Designing a nanobody against Selenoprotein F

A tyrosine on a strand of Selenoprotein F, offering both an aromatic ring and a hydroxyl group, was the most distinctive residue of the site studied here. The target came from Neoptera, a group of winged insects, and its sequence may represent just one domain. The binder was a nanobody of 115 residues.

Target sequence: MVKRYAQARLEVCTCKFGVYPQIQAFVKSDRPSKFPNLQIKYVRGLDPIIKLMDKDGNIQDVLAIEKWDTDTVEEFLKTHLISPDEEKEDYLRTNEI

Starting nanobody: QVQLVESGGALVQPGGSLRLSCAASGFISDEADPRWYRQAPGKEREWVAGMRLPLSLISYEDSVKGRFTISRDDARNTVYLQMNSLKPEDTAVYYCNVNQDGPYWGQGTQVTVSS

Computed backbone of the complex, before any changes:
Amino acid sequence: MVKRYAQARLEVCTCKFGVYPQIQAFVKSDRPSKFPNLQIKYVRGLDPIIKLMDKDGNIQDVLAIEKWDTDTVEEFLKTHLISPDEEKEDYLRTNEI
Amino acid sequence: QVQLVESGGALVQPGGSLRLSCAASGFISDEADPRWYRQAPGKEREWVAGMRLPLSLISYEDSVKGRFTISRDDARNTVYLQMNSLKPEDTAVYYCNVNQDGPYWGQGTQVTVSS
């Protein structure tokens, strides 16, 4: 069973896109827009990281992602972010019990 | 802290046009990610269009490319979705979403495309 998070923030410097082309490819594609609880934040001088947070924004974990390829970033987010549909579905199932 | 209110949903004929508005009641960051999603009956909510600031990257789901346009009016603190050439398959509740220090959602606005 994989731990799931309410939100994520990908932090990266645009100044480092040339050094991390797989991260640049993810950030500049339409892939991030598919995750409503993902924020992309541009931080000067920062190597790429993902912060994983609970529903209140408390940081639960921080991952260094500079060696990840574009598909790995997307698959990680699919696996570890709670989607709005899943929250709604869980609410409805709980309400029916 | 921000509250989002969608408006502009209506019943329209196929081929028609609508403009959806998402008005924000608080500050929207220069680094916010305004997005539109939709949910048809019995389906999962799907992403439709997004804008990523400050890079101003705009992207669309394949089935709406060339028909829908996302835009923003900073003076009015509002995000729009212009929908042209509407099809019955576009029938759904449309939601706006802004992620800035957490995701914020509107209540949704119903779009129905039917003869």
């Amino acid at each position: 069973m994989v731990k799931r998070y309410a939100q994520a923030r990908l932090e990266v410097c645009t100044c480092k896109f040339g050094v991390y082309p797989q991260i640049q490819a993810f950030v500049k594609s339409d892939r991030p827009s598919k995750f409503p609880n993902l924020q992309i934040k541009y931080v000067r001088g920062l190597d790429p990281i993902i912060k994983l947070m609970d529903k209140d924004g408390n940081i639960q974990d921080v991952l260094a992602i500079e060696k990840w390829d574009t598909d790995t970033v997307e698959e990680f987010l699919k696996t570890h972010l709670i989607s709005p549909d899943e929250e709604k579905e869980d609410y409805l199932r709980t309400n029916e019990i | 802290q921000v509250q989002l209110v969608e408006s502009g949903g209506a019943l329209v004929q196929p081929g028609g046009s609508l403009r959806l508005s998402c008005a924000a009641s608080g500050f929207i960051s220069d680094e916010a990610d305004p997005r539109w999603y939709r949910q048809a009956p019995g389906k999962e909510r799907e992403w439709v269009a997004g804008m990523r600031l400050p890079l101003s990257l705009i992207s669309y789901e394949d089935s709406v490319k060339g028909r829908f346009t996302i835009s923003r009016d900073d003076a009015r603190n509002t995000v729009y979705l212009q929908m042209n050439s509407l099809k019955p398959e576009d029938t759904a509740v449309y939601y706006c979403n802004v992620n800035q220090d957490g995701p914020y959602w509107g209540q949704g606005t119903q779009v129905t495309v039917s003869s």

Residues are numbered sequentially along each chain, with no antibody numbering scheme. Every structure and every effect on binding described here was predicted by computation, and none was measured.

That tyrosine, Tyr42, lay against the binder's CDR2 loop in the starting model. The site also included a helical stretch around Lys28 and Ser33, and a loop at Phe35 and Pro36 leading into the strand at Leu38. The binder met these through its three CDR loops and several framework residues. Each trial was compared with the baseline, meaning the best design up to that point.

Trial 1 combined Leu55Phe in CDR2 with Asp101Thr in CDR3, and the calculation disfavored the pair. Leu55 had packed against the target's Tyr42, while Asp101 only grazed its Gln7 and Gln39. The variant could not be placed reliably. A bulkier ring may have fitted poorly beside the tyrosine, but neither change was tested alone, and both were dropped.

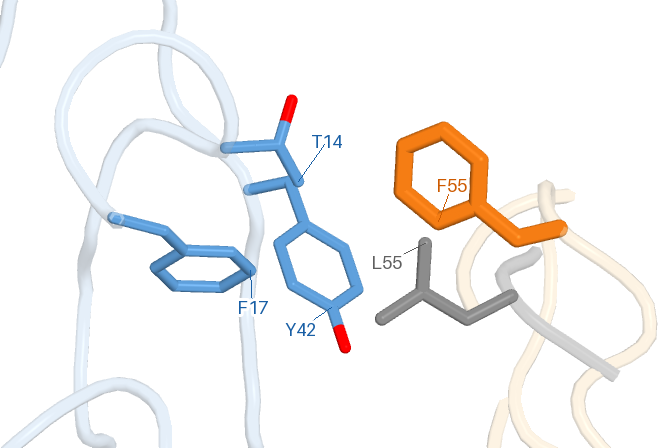
Leu55Phe near the target's Thr14, Phe17 and Tyr42, with the old side chain gray, the new one orange and target residues blue. Dashes in these pictures mark polar contacts in a single prediction; the description keeps to bonds found in a majority of the models.

In trial 2, Leu57Ile and Asp101Glu left the score essentially level. Isoleucine rested on the target's Lys28 as leucine had, and glutamate brushed the same two glutamines as aspartate. A close approach of like charges, binder Glu44 and target Asp85, disappeared without evident benefit. These conservative changes were not kept.

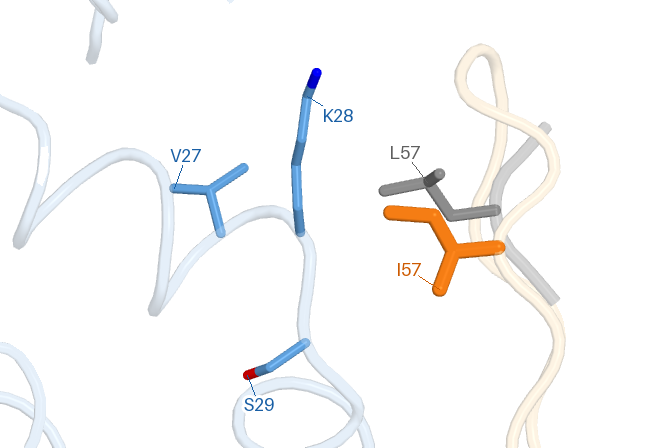
Leu57Ile beside the target's Val27, Lys28 and Ser29.

Trial 3 joined Pro34Leu in CDR1, Leu57Ile in CDR2 and Pro103Ser in CDR3, giving a design inferior by the score. Pro34 had no stable partner, Leu57 had touched the target's Lys28, and Pro103 its Asn37. No dependable arrangement emerged for the variant. Removing two prolines could have loosened the loops, but the cause was unresolved, and the baseline stood.

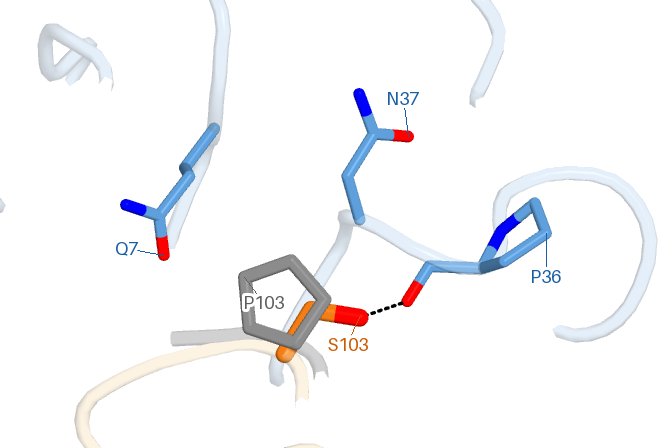
Pro103Ser near the target's Gln7, Pro36 and Asn37.

Trial 4 made the single CDR2 change Arg52Ser, which was favored by the calculation. Arginine had hydrogen-bonded to the target backbone at Val27 and Ser29 and leaned on Pro32, whereas serine merely grazed Tyr42. The lost contacts do not explain a gain, though the long charged side chain may have been costly to accommodate. Ser52 entered the baseline.

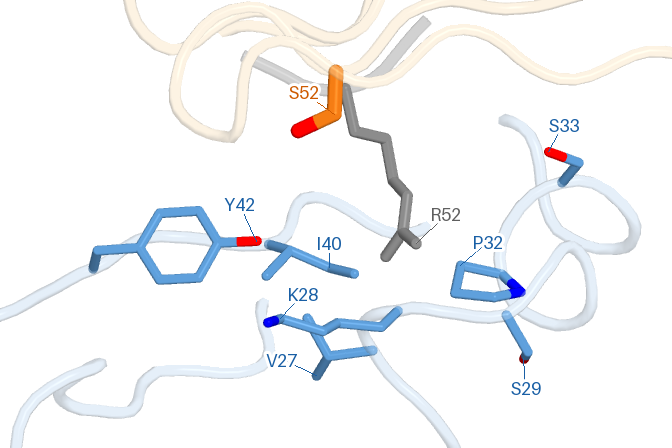
Arg52Ser with target residues including Val27, Ser29, Pro32 and Tyr42.

Pro54Phe and Ser56Lys, both in CDR2, made trial 5 superior by the score. Proline had packed on the target's Tyr42 alone, and phenylalanine reached Thr14 as well. Position 56 had no lasting contact before or after. The binder's Glu31 also settled against Tyr42, while its Trp105 left the target's Pro84. A broad ring covering more surface was a plausible reason, although this trial could not separate the changes. Both were carried forward.

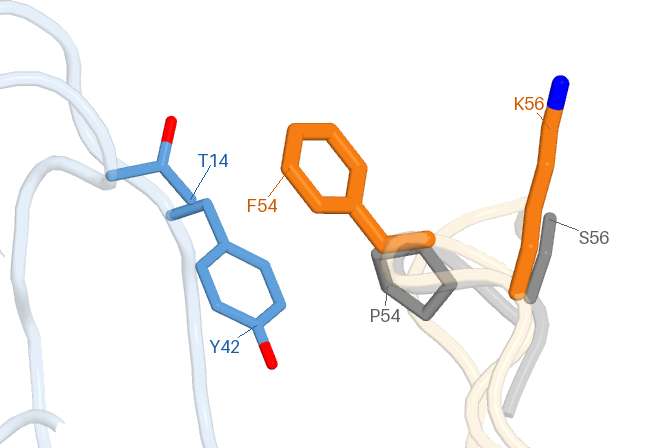
Pro54Phe and Ser56Lys with the target's Thr14 and Tyr42.

Trial 6 tested Pro34Leu by itself, and the calculation favored it. Neither residue made steady contact with the target, and the binder's Asn99 stopped packing on the target's Gln39, so the contacts offered no explanation. An indirect effect on the shape of CDR1 was possible. Leu34 was kept, a reminder that a change from a losing combination can do well alone in a different background.

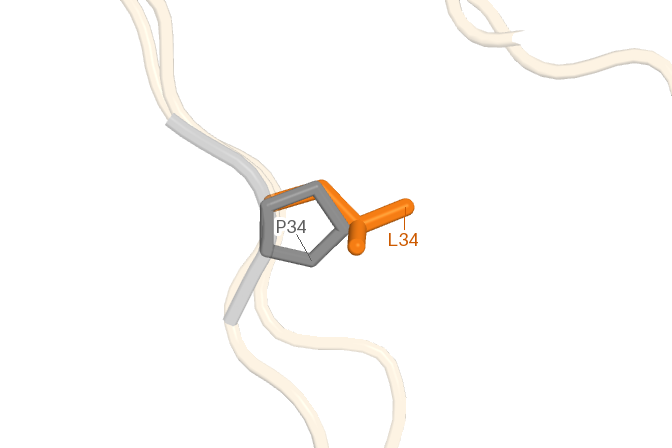
Pro34Leu, with no target residue close enough to be drawn.

Trial 7 paired Ser52Ile with Leu55Lys and was far inferior by the score. Ser52 had lightly touched the target's Tyr42 and Leu55 had packed on it, but the variant had no trustworthy placement. Either a branched side chain at 52 or a charge replacing the hydrophobic contact at 55 might have disturbed this patch. Both were discarded.

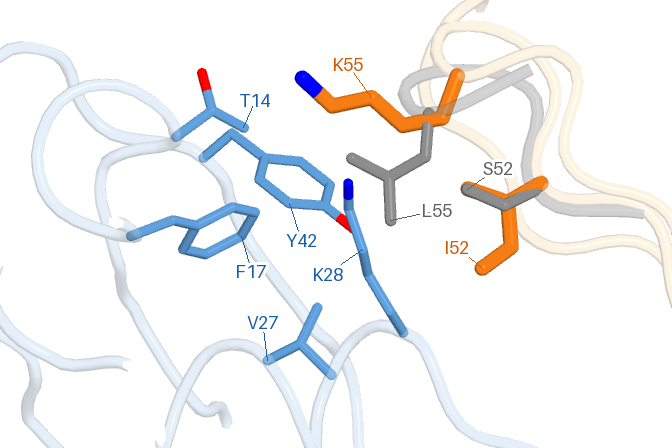
Leu55Lys and Ser52Ile, with the variant laid onto the earlier design's pose near the target's Thr14, Phe17, Val27, Lys28 and Tyr42.

The calculation strongly disfavored Asn99His, the only change in trial 8. In CDR3, Asn99 had hydrogen-bonded to the target backbone at Pro36 and Leu38, and with histidine the complex became uncertain. Backbone groups demand partners at precise distances and angles, which a small amide could presumably supply and a larger ring could not. Asn99 stayed.

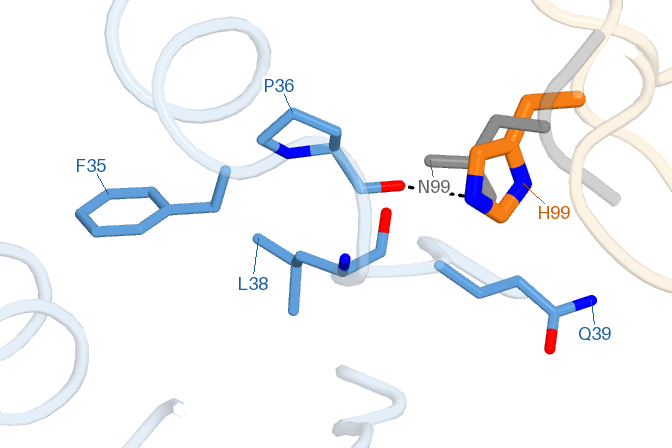
Asn99His beside the target's Phe35, Pro36, Leu38 and Gln39.

Trial 9, Arg35Phe in CDR1, was also heavily disfavored. Arg35 lay against the target's Ser33 in the baseline, and in the starting model it had also bonded to the backbone of Phe35, Pro36 and Leu38. The variant found no convincing position. A rigid ring without hydrogen-bond donors probably suited this polar spot poorly, and arginine was retained.

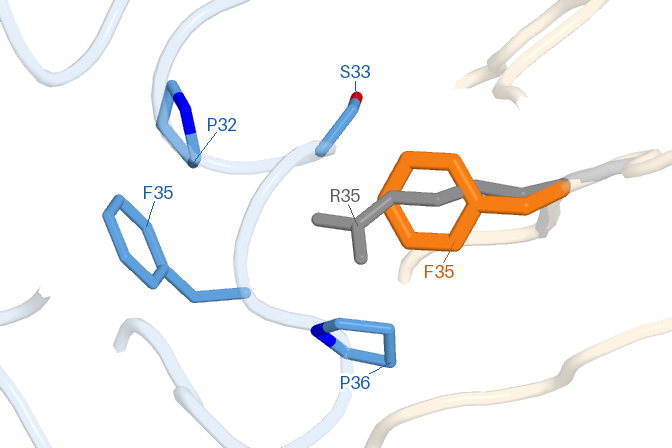
Arg35Phe, with the variant laid onto the earlier design's pose near the target's Pro32, Ser33, Phe35 and Pro36.

Trial 10 introduced Gly102Arg and Pro103Ser in CDR3 and came out superior by the score. Gly102 had skimmed the target's Gln7, and arginine skimmed Gln39 instead. Pro103 had only brushed Gln7, Pro36 and Asn37, whereas serine hydrogen-bonded to the backbone of Pro36. A hydrogen bond to Gln39 was also gained by the binder's Asn99 and lost by the backbone of its Gln100. Serine can donate a bond that proline cannot, which may have helped, but the credit belonged to the pair, and both were adopted.

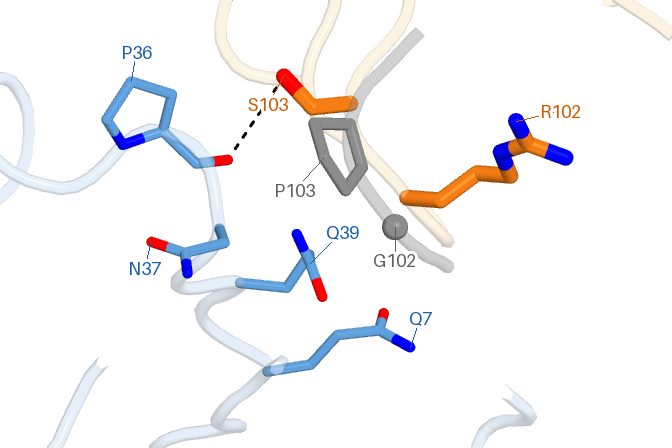
Pro103Ser and Gly102Arg with the target's Gln7, Pro36, Asn37 and Gln39.

With Arg35Met and Ser103Asn, trial 11 was inferior by a wide margin. Arg35 had by now both packed on and hydrogen-bonded to the target's Ser33, and Ser103 had bonded to Pro36. The variant could not be docked with confidence. Methionine lacks arginine's donors and asparagine is longer than serine, so either change could have broken a bond. Neither was kept.

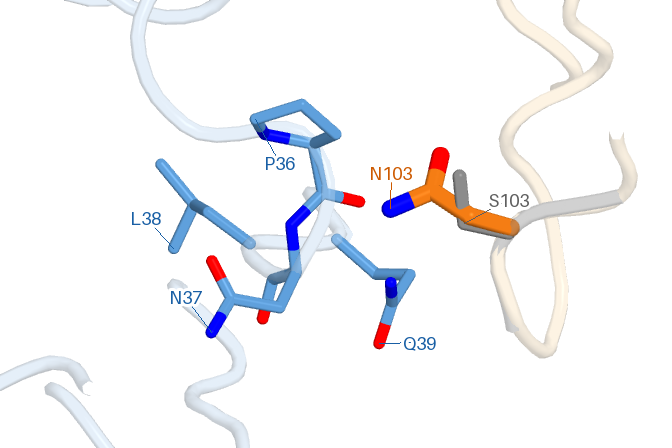
Ser103Asn, with the variant laid onto the earlier design's pose near the target's Pro36, Asn37, Leu38 and Gln39.

Trial 12 restored the original proline through Phe54Pro and was strongly disfavored by the calculation. Phenylalanine had covered the target's Thr14 and Tyr42, while proline held no steady contact. The binder shifted, its Glu31 leaving Tyr42 and its Leu57 leaving Lys28. Since Lys56 was still present, this isolated the value of Phe54 in this baseline and suggested that the ring helped hold the binder in position. Phe54 remained.

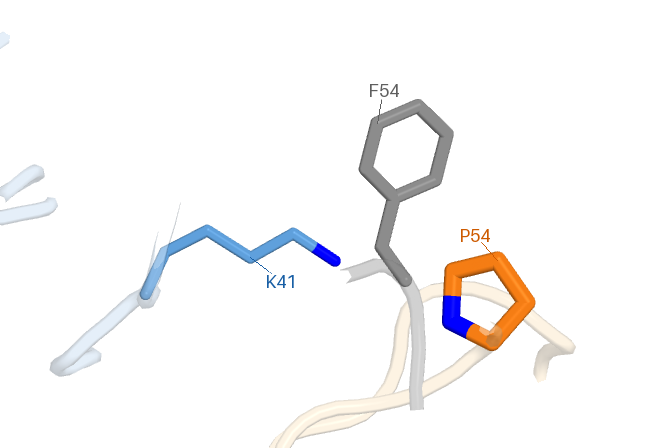
Phe54Pro, with the old binder laid onto the new pose and the target's Lys41 drawn.

Leu57Thr, in trial 13, was about neutral by the score. The shorter, more polar threonine gave up leucine's packing on the target's Lys28, and the binder's Phe54 lost touch with Thr14. Neither contact seemed essential by itself. With nothing gained, the baseline kept Leu57.

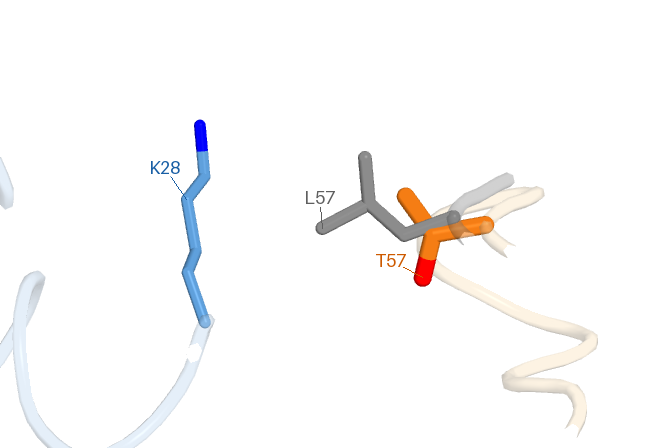
Leu57Thr beside the target's Lys28.

Trial 14 brought together Asp30Ser and Asp33Ser in the binder's CDR1 and Ser52Asn in CDR2, and the calculation favored the set. Neither CDR1 position had a stable partner before or after. Asn52 hydrogen-bonded to the target's Tyr42, which serine had only grazed, while the binder's Asn99 lost its bond to Gln39. The amide's extra reach may have helped, as may the removal of two negative charges. All three changes passed into the baseline without being separated.

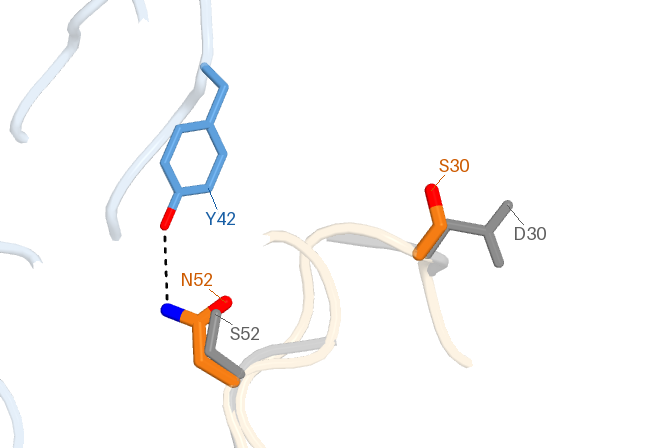
The binder's Ser52Asn and Asp30Ser with the target's Tyr42.

Trial 15 returned two positions to their starting residues, Lys56Ser and Ser103Pro, and was much inferior by the score. Position 56 again had no steady contact. Proline lost serine's bond to the target's Pro36 backbone and found no lasting replacement, and the binder moved on the target. That bond was the visible suspect, although an indirect role for Lys56 could not be excluded. Both reversions were rejected.

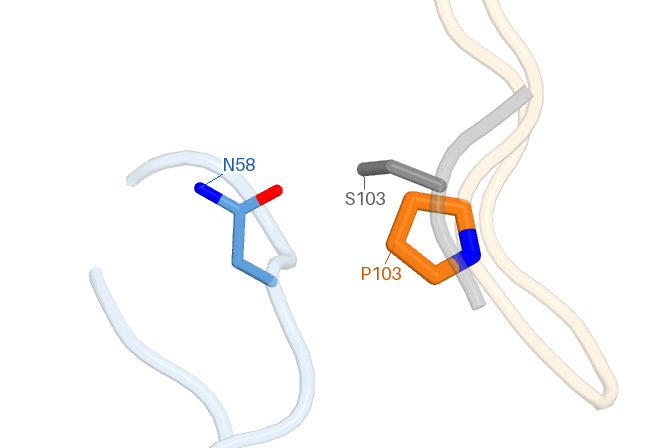
Ser103Pro, with the old binder laid onto the new pose and the target's Asn58 drawn.

Trial 16 combined Arg35His with Phe54Arg, a pair the calculation sharply disfavored. Arg35 had bonded to the target's Ser33 and Phe54 had packed on its Thr14 and Tyr42, and no reliable complex was predicted without them. Histidine may have been too short, or arginine a poor substitute for an aromatic ring. The baseline was unchanged.

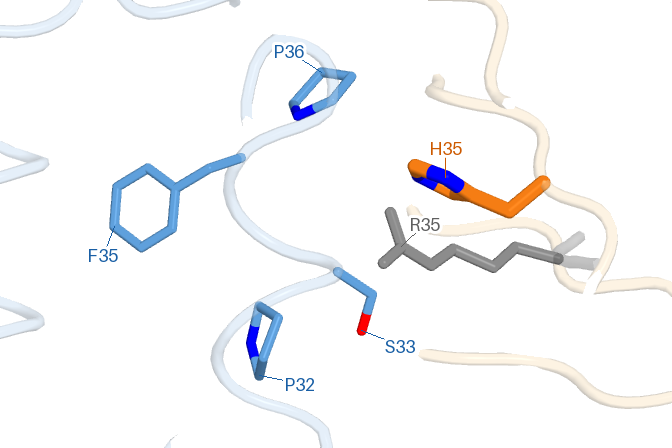
Arg35His near the target's Pro32, Ser33, Phe35 and Pro36.

The best design overall came from trial 14. It differed from the start by Asp30Ser, Asp33Ser, Pro34Leu, Arg52Asn, Pro54Phe, Ser56Lys, Gly102Arg and Pro103Ser. It was far superior to the start by the score, and its interface was predicted with confidence.

Final nanobody: QVQLVESGGALVQPGGSLRLSCAASGFISSEASLRWYRQAPGKEREWVAGMNLFLKLISYEDSVKGRFTISRDDARNTVYLQMNSLKPEDTAVYYCNVNQDRSYWGQGTQVTVSS

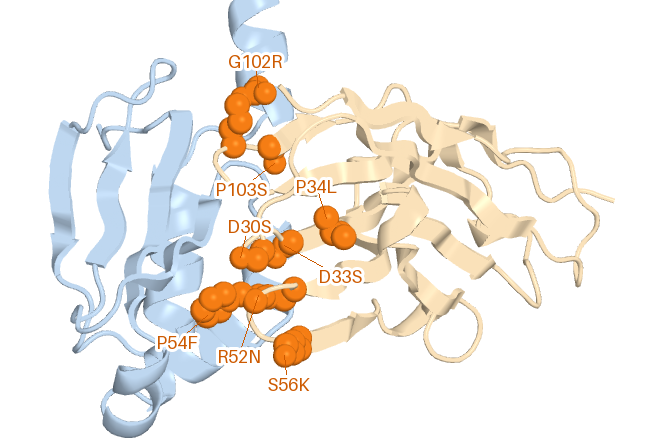
The whole final complex, with the target pale blue, the binder pale orange and side chains that differ from the start shown as orange spheres.

Around the target's Tyr42, the predictions favored hydrophobic packing edged with polar groups: an aromatic ring at binder position 54, leucine at 55, and serine or asparagine at 52, with Glu31 bonding to the tyrosine's backbone. Along the target's Ser33, Pro36 and Leu38, they favored well-fitted hydrogen-bond donors, namely Arg35 and Asn99, and probably Ser103. In the framework, whose residues were never varied, Tyr37 and Trp47 met the target's Ser33, Tyr37 and Trp105 packed on Pro36, and Arg45 formed a salt bridge with Asp85. Position 57 was tolerant, and leucine was preferred to proline at 34 despite making no steady contact.

The clearest things to avoid, by these predictions, were phenylalanine at 35, histidine at 99, proline at 54 and the long arginine at 52. Other replacements at 35, replacements of Leu55 and departures from Ser103 also lost, but only alongside other changes, so those warnings were less certain.